The surface this nanobody covers is a patch of beta strands rich in aromatic side chains, bordered by loops that carry a phenylalanine and several charged residues. It belongs to a DUF1905 domain-containing protein from Actinomycetes. All structures and binding outcomes here are computed predictions, and none comes from an experiment.

Target sequence: MSERPTYEFDAPLWRWDARKADSWVFASLPTDVADDVLEVAGGVTRGFGSVRVEVTLGGSVWRTSVFPDDEARTFVLPLKKAVRRAESVDVGDTVRLRLELVDVDLGG

Starting nanobody: QLQLVESGGGLVQAGGSMRLSCAASRNIGIDYMGWHRQAPGKQRELVAKISPFSTYYADSVKGRFTISRDNTKNTVYLQMNSLKVEDTAVYYCAAEDILSTPFYWGQGTQVTVSS

Here is the predicted structure of the unmutated complex.
């Protein structure tokens, strides 16, 4: 039986680099969630410390990665425009997210 | 789609300095970029990374190495000071596209620190 670590939390949406051709919207993981993610996924991080996840927001489910923000001691989750449109959310909203770590199996 | 070319490696005496460059084939403003190294007989290890949000350094290089980027030249730099023989390795530039998550490696450049 596969058991993937799962987290639910609220996070405000924020925008990065509004001066670029495309702006991106992110959610930051609460630091307690980020600490647990690092503890359980530290051996399976990719590249520069990213962790693969499956995300649920409302009716949308998709796979992506969360990326470390070392100075804030957390991870950031990019939210693509298509998801934001489908769920009618944007910068300044607080959203309820469910994250599953896809590369971690807590039990067999 | 993204090509990374390292330069600046070579031979240097312990205590010396060296600057590595990594030229990217496209704009790198939103990517995570950094340097890994692989010494003979060892696994490749992260040395330093730079992102839109922060920088990171391995404990073994903190205070001696500085990562920076020049987006006008699509280039990431690693300034290496106070070099030690243990810093001898092939240094690889790497990038991770935060939007689509492919990971790219450069060809590597040899750094040799002699005592």
């Amino acid at each position: 039986m596969s058991e993937r670590p799962t987290y639910e939390f609220d996070a405000p949406l924020w925008r990065w680099d509004a001066r670029k051709a495309d702006s991106w919207v992110f959610a930051s993981l609460p630091t307690d969630v980020a600490d647990d993610v690092l503890e359980v996924a530290g051996g399976v991080t990719r590249g520069f410390g990213s962790v693969r996840v499956e995300v649920t927001l409302g009716g949308s489910v998709w796979r992506t990665s969360v990326f470390p923000d070392d100075e804030a001691r957390t991870f950031v989750l990019p939210l693509k425009k298509a998801v934001r449109r489908a769920e009618s959310v944007d910068v300044g909203d607080t959203v309820r997210l469910r994250l599953e770590l896809v590369d971690v199996d807590l039990g067999g | 789609q993204l090509q990374l070319v390292e330069s600046g490696g070579g031979l240097v005496q312990a205590g010396g300095s060296m600057r590595l460059s990594c030229a990217a084939s496209r704009n790198i403003g939103i990517d995570y970029m950094g340097w890994h190294r692989q010494a003979p007989g060892k696994q490749r290890e992260l040395v330093a990374k730079i992102s839109p949000f922060s920088t990171y350094y391995a404990d073994s290089v903190k205070g001696r190495f500085t990562i920076s980027r020049d987006n006008t030249k699509n280039t990431v730099y690693l300034q290496m000071n106070s070099l030690k023989v243990e810093d001898t390795a092939v240094y690889y530039c790497a990038a991770e596209d935060i939007l689509s998550t492919p990971f790219y490696w450069g060809q590597g450049t040899q750094v040799t620190v002699s005592s």

Numbering runs sequentially along each chain, not by an antibody scheme. In the starting model, binder residues Y32, H36, L46, K49, A94, E96 and F103 surround the target's loop residue F48. Binder F53, I98 and L99 lie against the aromatic strands. Each round modifies the baseline, meaning the best design so far.

Problem: What happens if E96->Q removes a negative charge from the binder's CDR3 loop?

Solution: The change is predicted to be tolerated, and the baseline stays. Like glutamate, glutamine hydrogen-bonds to target S50 and the F48 backbone while touching F48 and F67. Binder L99 also reaches target P78, with no clear benefit.

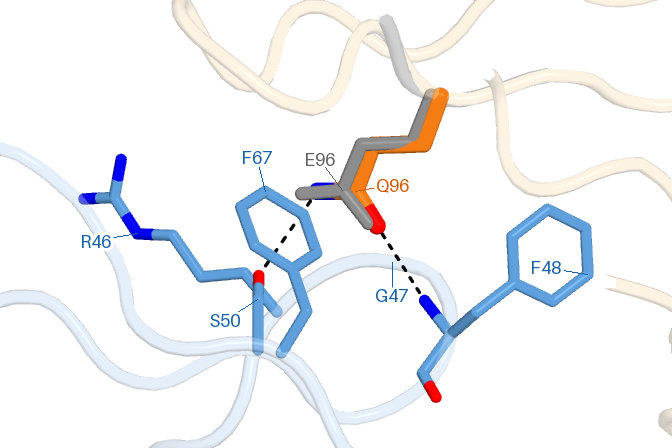
E96->Q, with the old side chain gray, the new one orange, and target residues including F48, S50 and F67 blue. Only one of the repeated predictions is pictured each time, with dashes for its possible hydrogen bonds; only those that persist from model to model count as bonds in the text.

Problem: How does Y56->I, an aromatic-to-aliphatic swap in CDR2, fare?

Solution: It ranks about level and is not adopted. Tyrosine only grazes target D70, whereas isoleucine rests against it, and binder S54 gains a hydrogen bond to the same aspartate. Extra contacts do not necessarily improve a design.

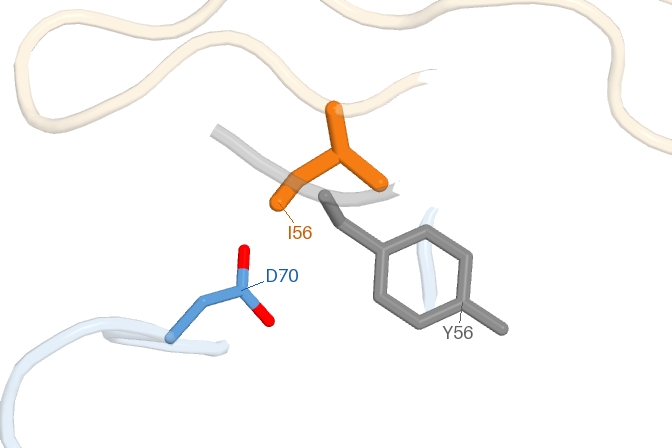
Y56->I beside target D70.

Problem: What if Y56->I comes with D97->S and L99->P in CDR3?

Solution: Predicted affinity rises, and all three changes enter the baseline. I56 again meets target D70, and S97 brushes target F67, where aspartate had no steady contact. P99 keeps leucine's contact with target W24 and adds P78, while binder I98 also reaches W24. Proline may suit these rings and stiffen the loop, but no single change can take the credit.

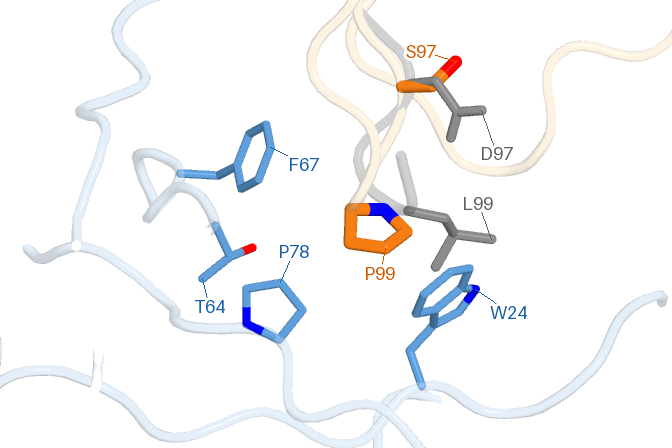
L99->P and D97->S near target W24, F67 and P78.

Problem: What does adding a hydroxyl with F53->Y do in CDR2?

Solution: Computed binding goes down sharply, and the change is dropped. Phenylalanine nestles among target W16, F26, D69 and V76, while the variant has no reliable binding pose. This largely nonpolar pocket may lack the room or the hydrogen-bond partner for a hydroxyl.

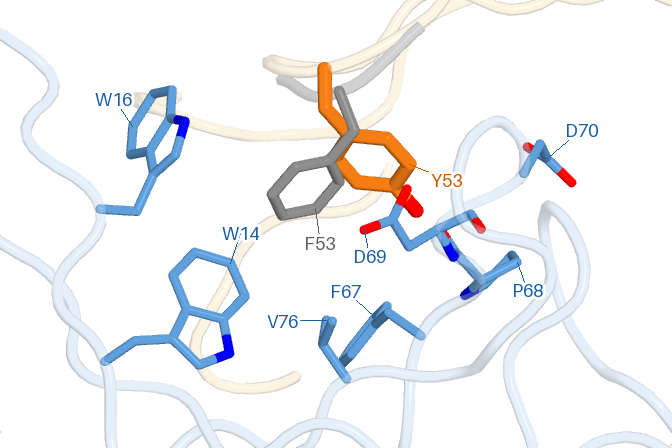
F53->Y overlaid on the baseline's pose, among target residues including W14, W16, D69 and V76.

Problem: How does S54->Y in CDR2 combine with E96->Q and P99->V in CDR3?

Solution: The trio ranks far lower, so the baseline holds. Beforehand, S54 skims target D70 and E71, E96 hydrogen-bonds to the target's F48 loop, and P99 meets target W24 and P78. The variant cannot be placed with confidence, leaving the responsible change unknown.

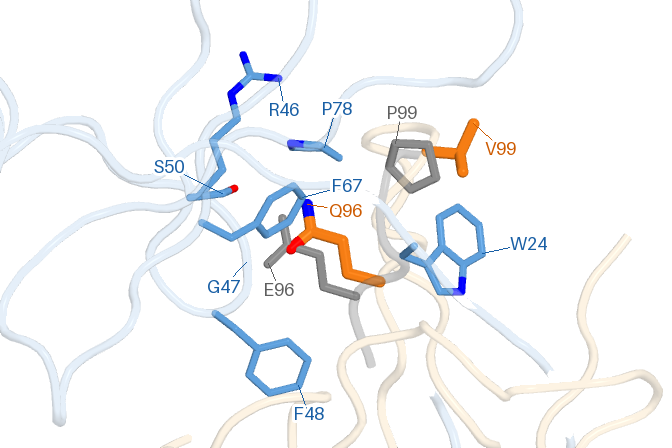
E96->Q and P99->V with target W24, F48, S50, F67 and P78.

Problem: What follows when G34->E gives a CDR1 glycine a charged side chain?

Solution: It is predicted to be very damaging and is discarded. Glycine sits just within reach of target F48, and no dependable pose emerges with glutamate. A plausible reading is that bulk and charge intrude on the space that receives the ring.

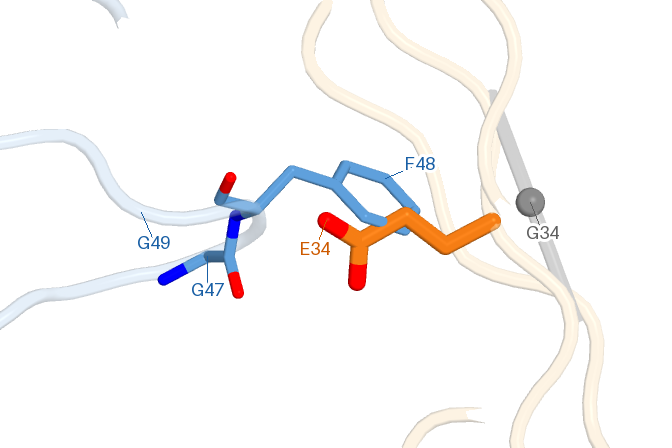
G34->E overlaid on the baseline's pose, near target G47, F48 and G49.

Problem: Where do I56->Y in CDR2 and S97->G and P99->G in CDR3 leave the design?

Solution: It ranks lower, and none is kept. Y56 loosens the contact with target D70, while G97 grazes target F67 much as serine does. G99 gives up proline's close fit against target W24 and P78 for glancing contacts with T64, F67 and P78. Lost packing and a floppier loop could both contribute.

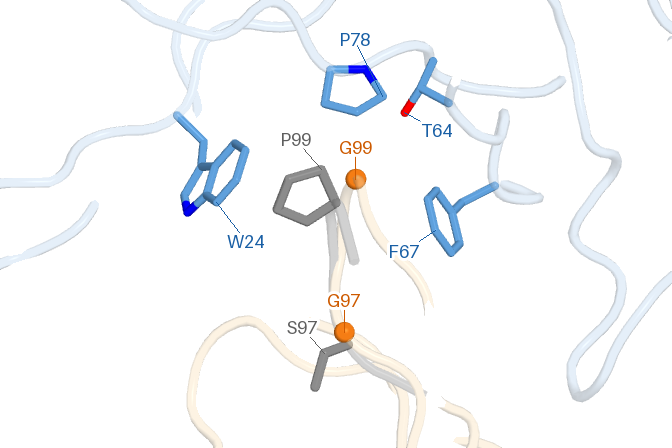
P99->G and S97->G near target W24, T64, F67 and P78.

Problem: What does a large ring do in CDR2, with I56->W?

Solution: Predicted affinity is about unchanged, so isoleucine stays. Both side chains lean on target D70. Binder S54 and T55 gain hydrogen bonds to target D70 and E71, respectively, and binder T101 meets target F67, but binder I98 loses target F26. These shifts may offset one another.

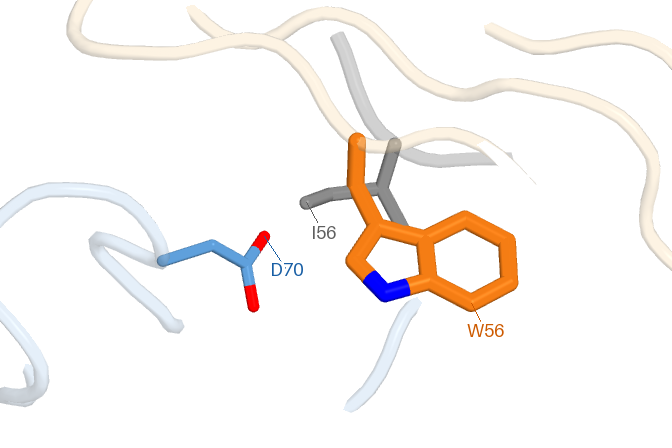
I56->W beside target D70.

Problem: How does E96->Q fare alone on the current baseline?

Solution: This time it is expected to hurt, and glutamate stays. Glutamine retains the hydrogen bonds to target F48 and S50 and the contact with F67, so the contacts do not explain the drop. The same change can rank differently once other positions have changed.

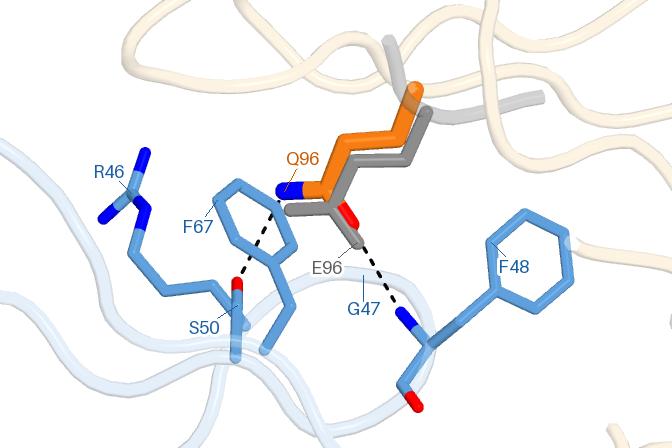
E96->Q with target R46, G47, F48, S50 and F67.

Problem: What comes of I30->R in CDR1 together with F53->L and S54->T in CDR2?

Solution: Predicted affinity falls steeply, and the set is rejected. In the baseline, I30 has no steady partner, S54 lies at the edge of target D70 and E71, and F53 fills the pocket by target W16 and F26. The variant's pose is uncertain. Losing the aromatic ring is a reasonable suspect, though this round does not isolate it.

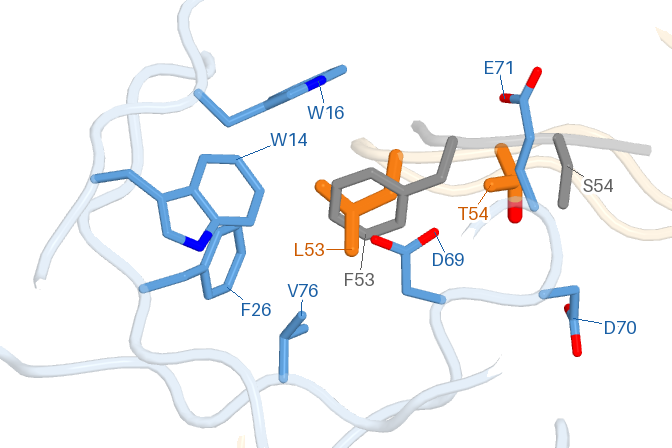
F53->L and S54->T near target W16, F26, D70 and E71.

Problem: What if E96->Y puts an aromatic side chain in CDR3?

Solution: The design ranks far lower and is set aside. Glutamate hydrogen-bonds to target S50 and the F48 backbone, whereas tyrosine yields no trustworthy pose. Its rigid, uncharged ring probably cannot reproduce that arrangement.

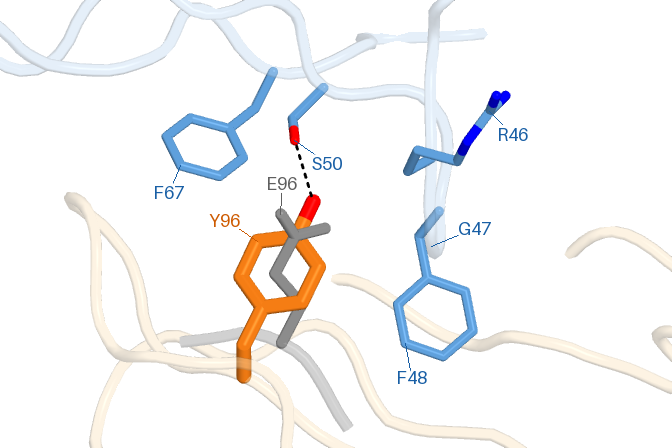
E96->Y with target F48, S50 and F67.

Problem: How do P52->M in CDR2 and E96->I and F103->T in CDR3 perform together?

Solution: Computed binding goes down, and the baseline stands. The original P52 touches target W16, while E96 and F103 both engage target F48. Isoleucine's side chain cannot hydrogen-bond, and threonine offers less surface than phenylalanine, but without a reliable pose these remain possible causes only.

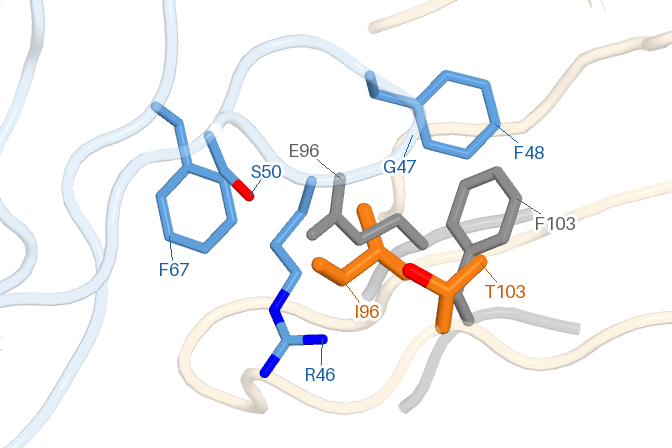
E96->I and F103->T near target G47, F48, S50 and F67.

Problem: What does trimming one carbon from CDR3 with I98->V do?

Solution: It is expected to help, and V98 joins the baseline. Isoleucine contacts target W24, F26, F67 and P78, of which valine keeps only F67 and P78. However, binder E96 now meets target G47, and binder T101 meets target F67. The smaller hydrophobic side chain may let the loop settle more comfortably.

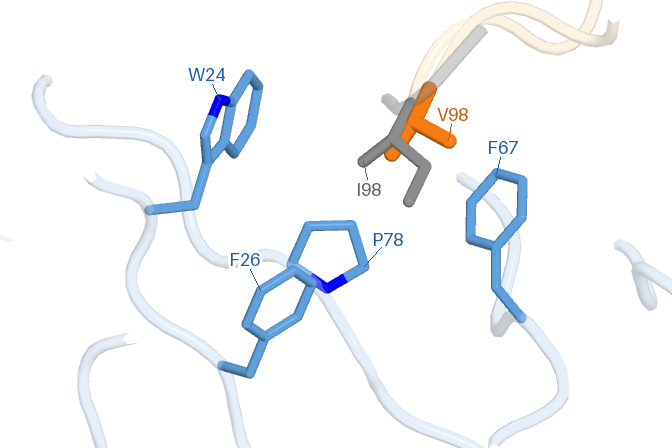
I98->V with target W24, F26, F67 and P78.

Problem: With V98 in place, what is the effect of E96->Q?

Solution: Predicted affinity falls a long way, so E96 remains. Glutamate touches target G47, F48 and F67 and hydrogen-bonds to F48 and S50, while the glutamine variant has no well-defined pose. The charge may matter more as CDR3 is remodelled, since the starting design tolerates its loss.

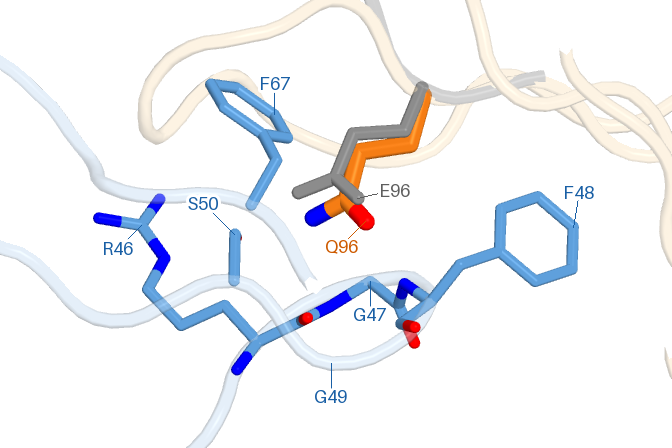
E96->Q overlaid on the baseline's pose, near target G47, F48, S50 and F67.

Problem: What about G29->F in CDR1 with E96->D and P99->Y in CDR3?

Solution: The combination ranks lower and is not retained. Where glycine grazes target W16, F29 covers W16, K20 and W24. Y99 adds target S23 and K80 to proline's partners. D96 keeps target S50 and F67 and forms a salt bridge with R46, but lets go of G47 and F48, although binder H36 picks up G47. Binder T101 also loses target F67. Losing the F48 backbone hydrogen bond may help outweigh the gains.

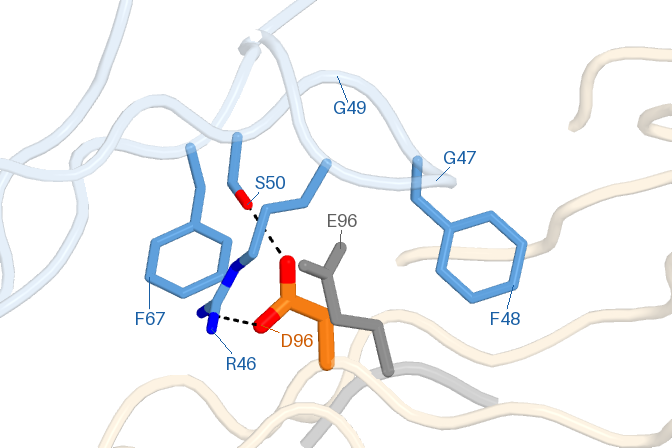
E96->D with target R46, F48, S50 and F67.

Problem: How does the binder respond to G34->S in CDR1 plus E96->I and P99->Q in CDR3?

Solution: The set is predicted to be severely damaging and is left behind. It alters G34 and E96, both next to target F48, and puts a polar side chain where proline meets target W24 and P78. No convincing pose results, so the effects cannot be separated.

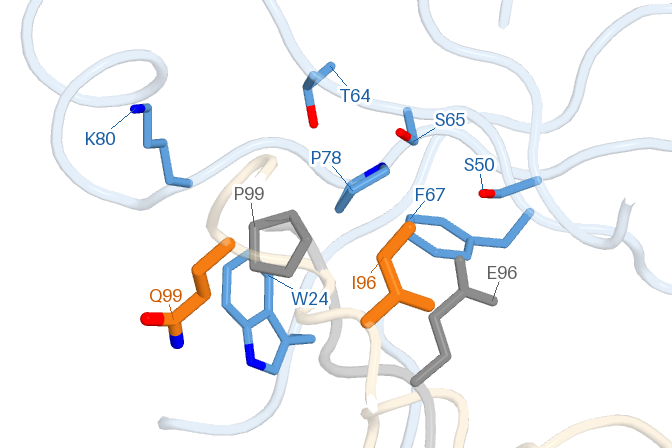
E96->I and P99->Q near target W24, S50, F67 and P78.

Problem: What happens when P102->A replaces a CDR3 proline?

Solution: Predicted affinity rises substantially, and A102 enters the baseline. Neither residue has a steady target contact, and binder P99 even loses target P78, so the contacts do not account for the gain. Releasing proline's backbone constraint may allow a more favorable loop shape.

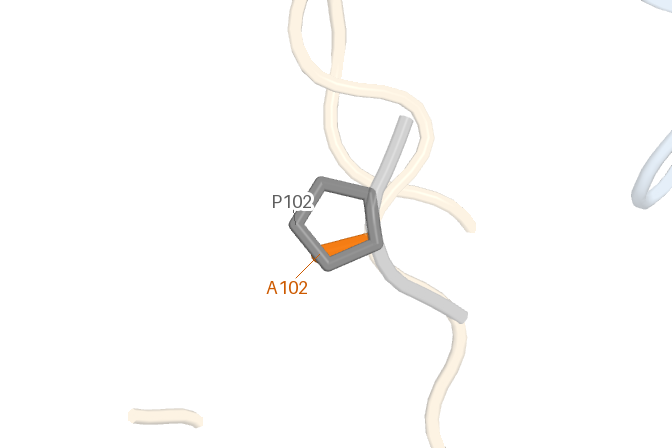
P102->A, with no target residue close enough to be drawn.

The best design overall carries Y56->I, D97->S, I98->V, L99->P and P102->A. It ranks far higher than the start, and its interface is predicted with confidence.

Final nanobody: QLQLVESGGGLVQAGGSMRLSCAASRNIGIDYMGWHRQAPGKQRELVAKISPFSTIYADSVKGRFTISRDNTKNTVYLQMNSLKVEDTAVYYCAAESVPSTAFYWGQGTQVTVSS

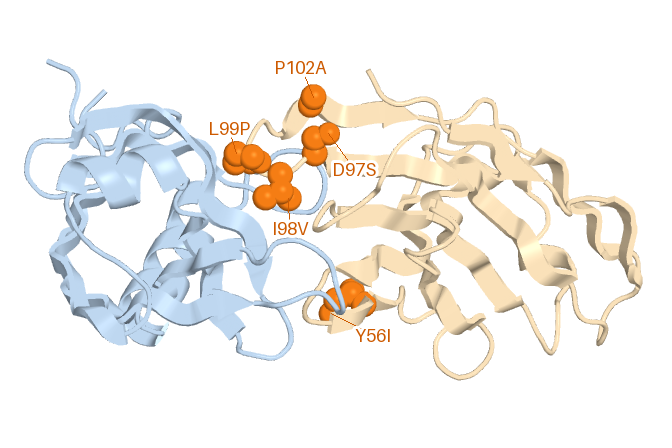
The final complex, with the target pale blue, the binder pale orange, and side chains that differ from the start as orange spheres.

The predictions favor a binder that cradles target F48 with Y32, H36, L46, K49, A94, E96 and F103, with K49 also forming a salt bridge to target D70. Binder position 96 does best as glutamate, hydrogen-bonded to the target loop, and position 34 as glycine. Position 53 favors phenylalanine in the pocket lined by target W14, W16, F26 and V76, whereas position 56 accepts several large side chains.

In CDR3, the favored combination is compact: serine at 97, valine at 98 against target F67, proline at 99, and alanine at 102, away from the interface. The predictions argue against bulk and charge at 34, a hydroxyl at 53, and giving up glutamate at 96, and they do not reward extra contacts for their own sake.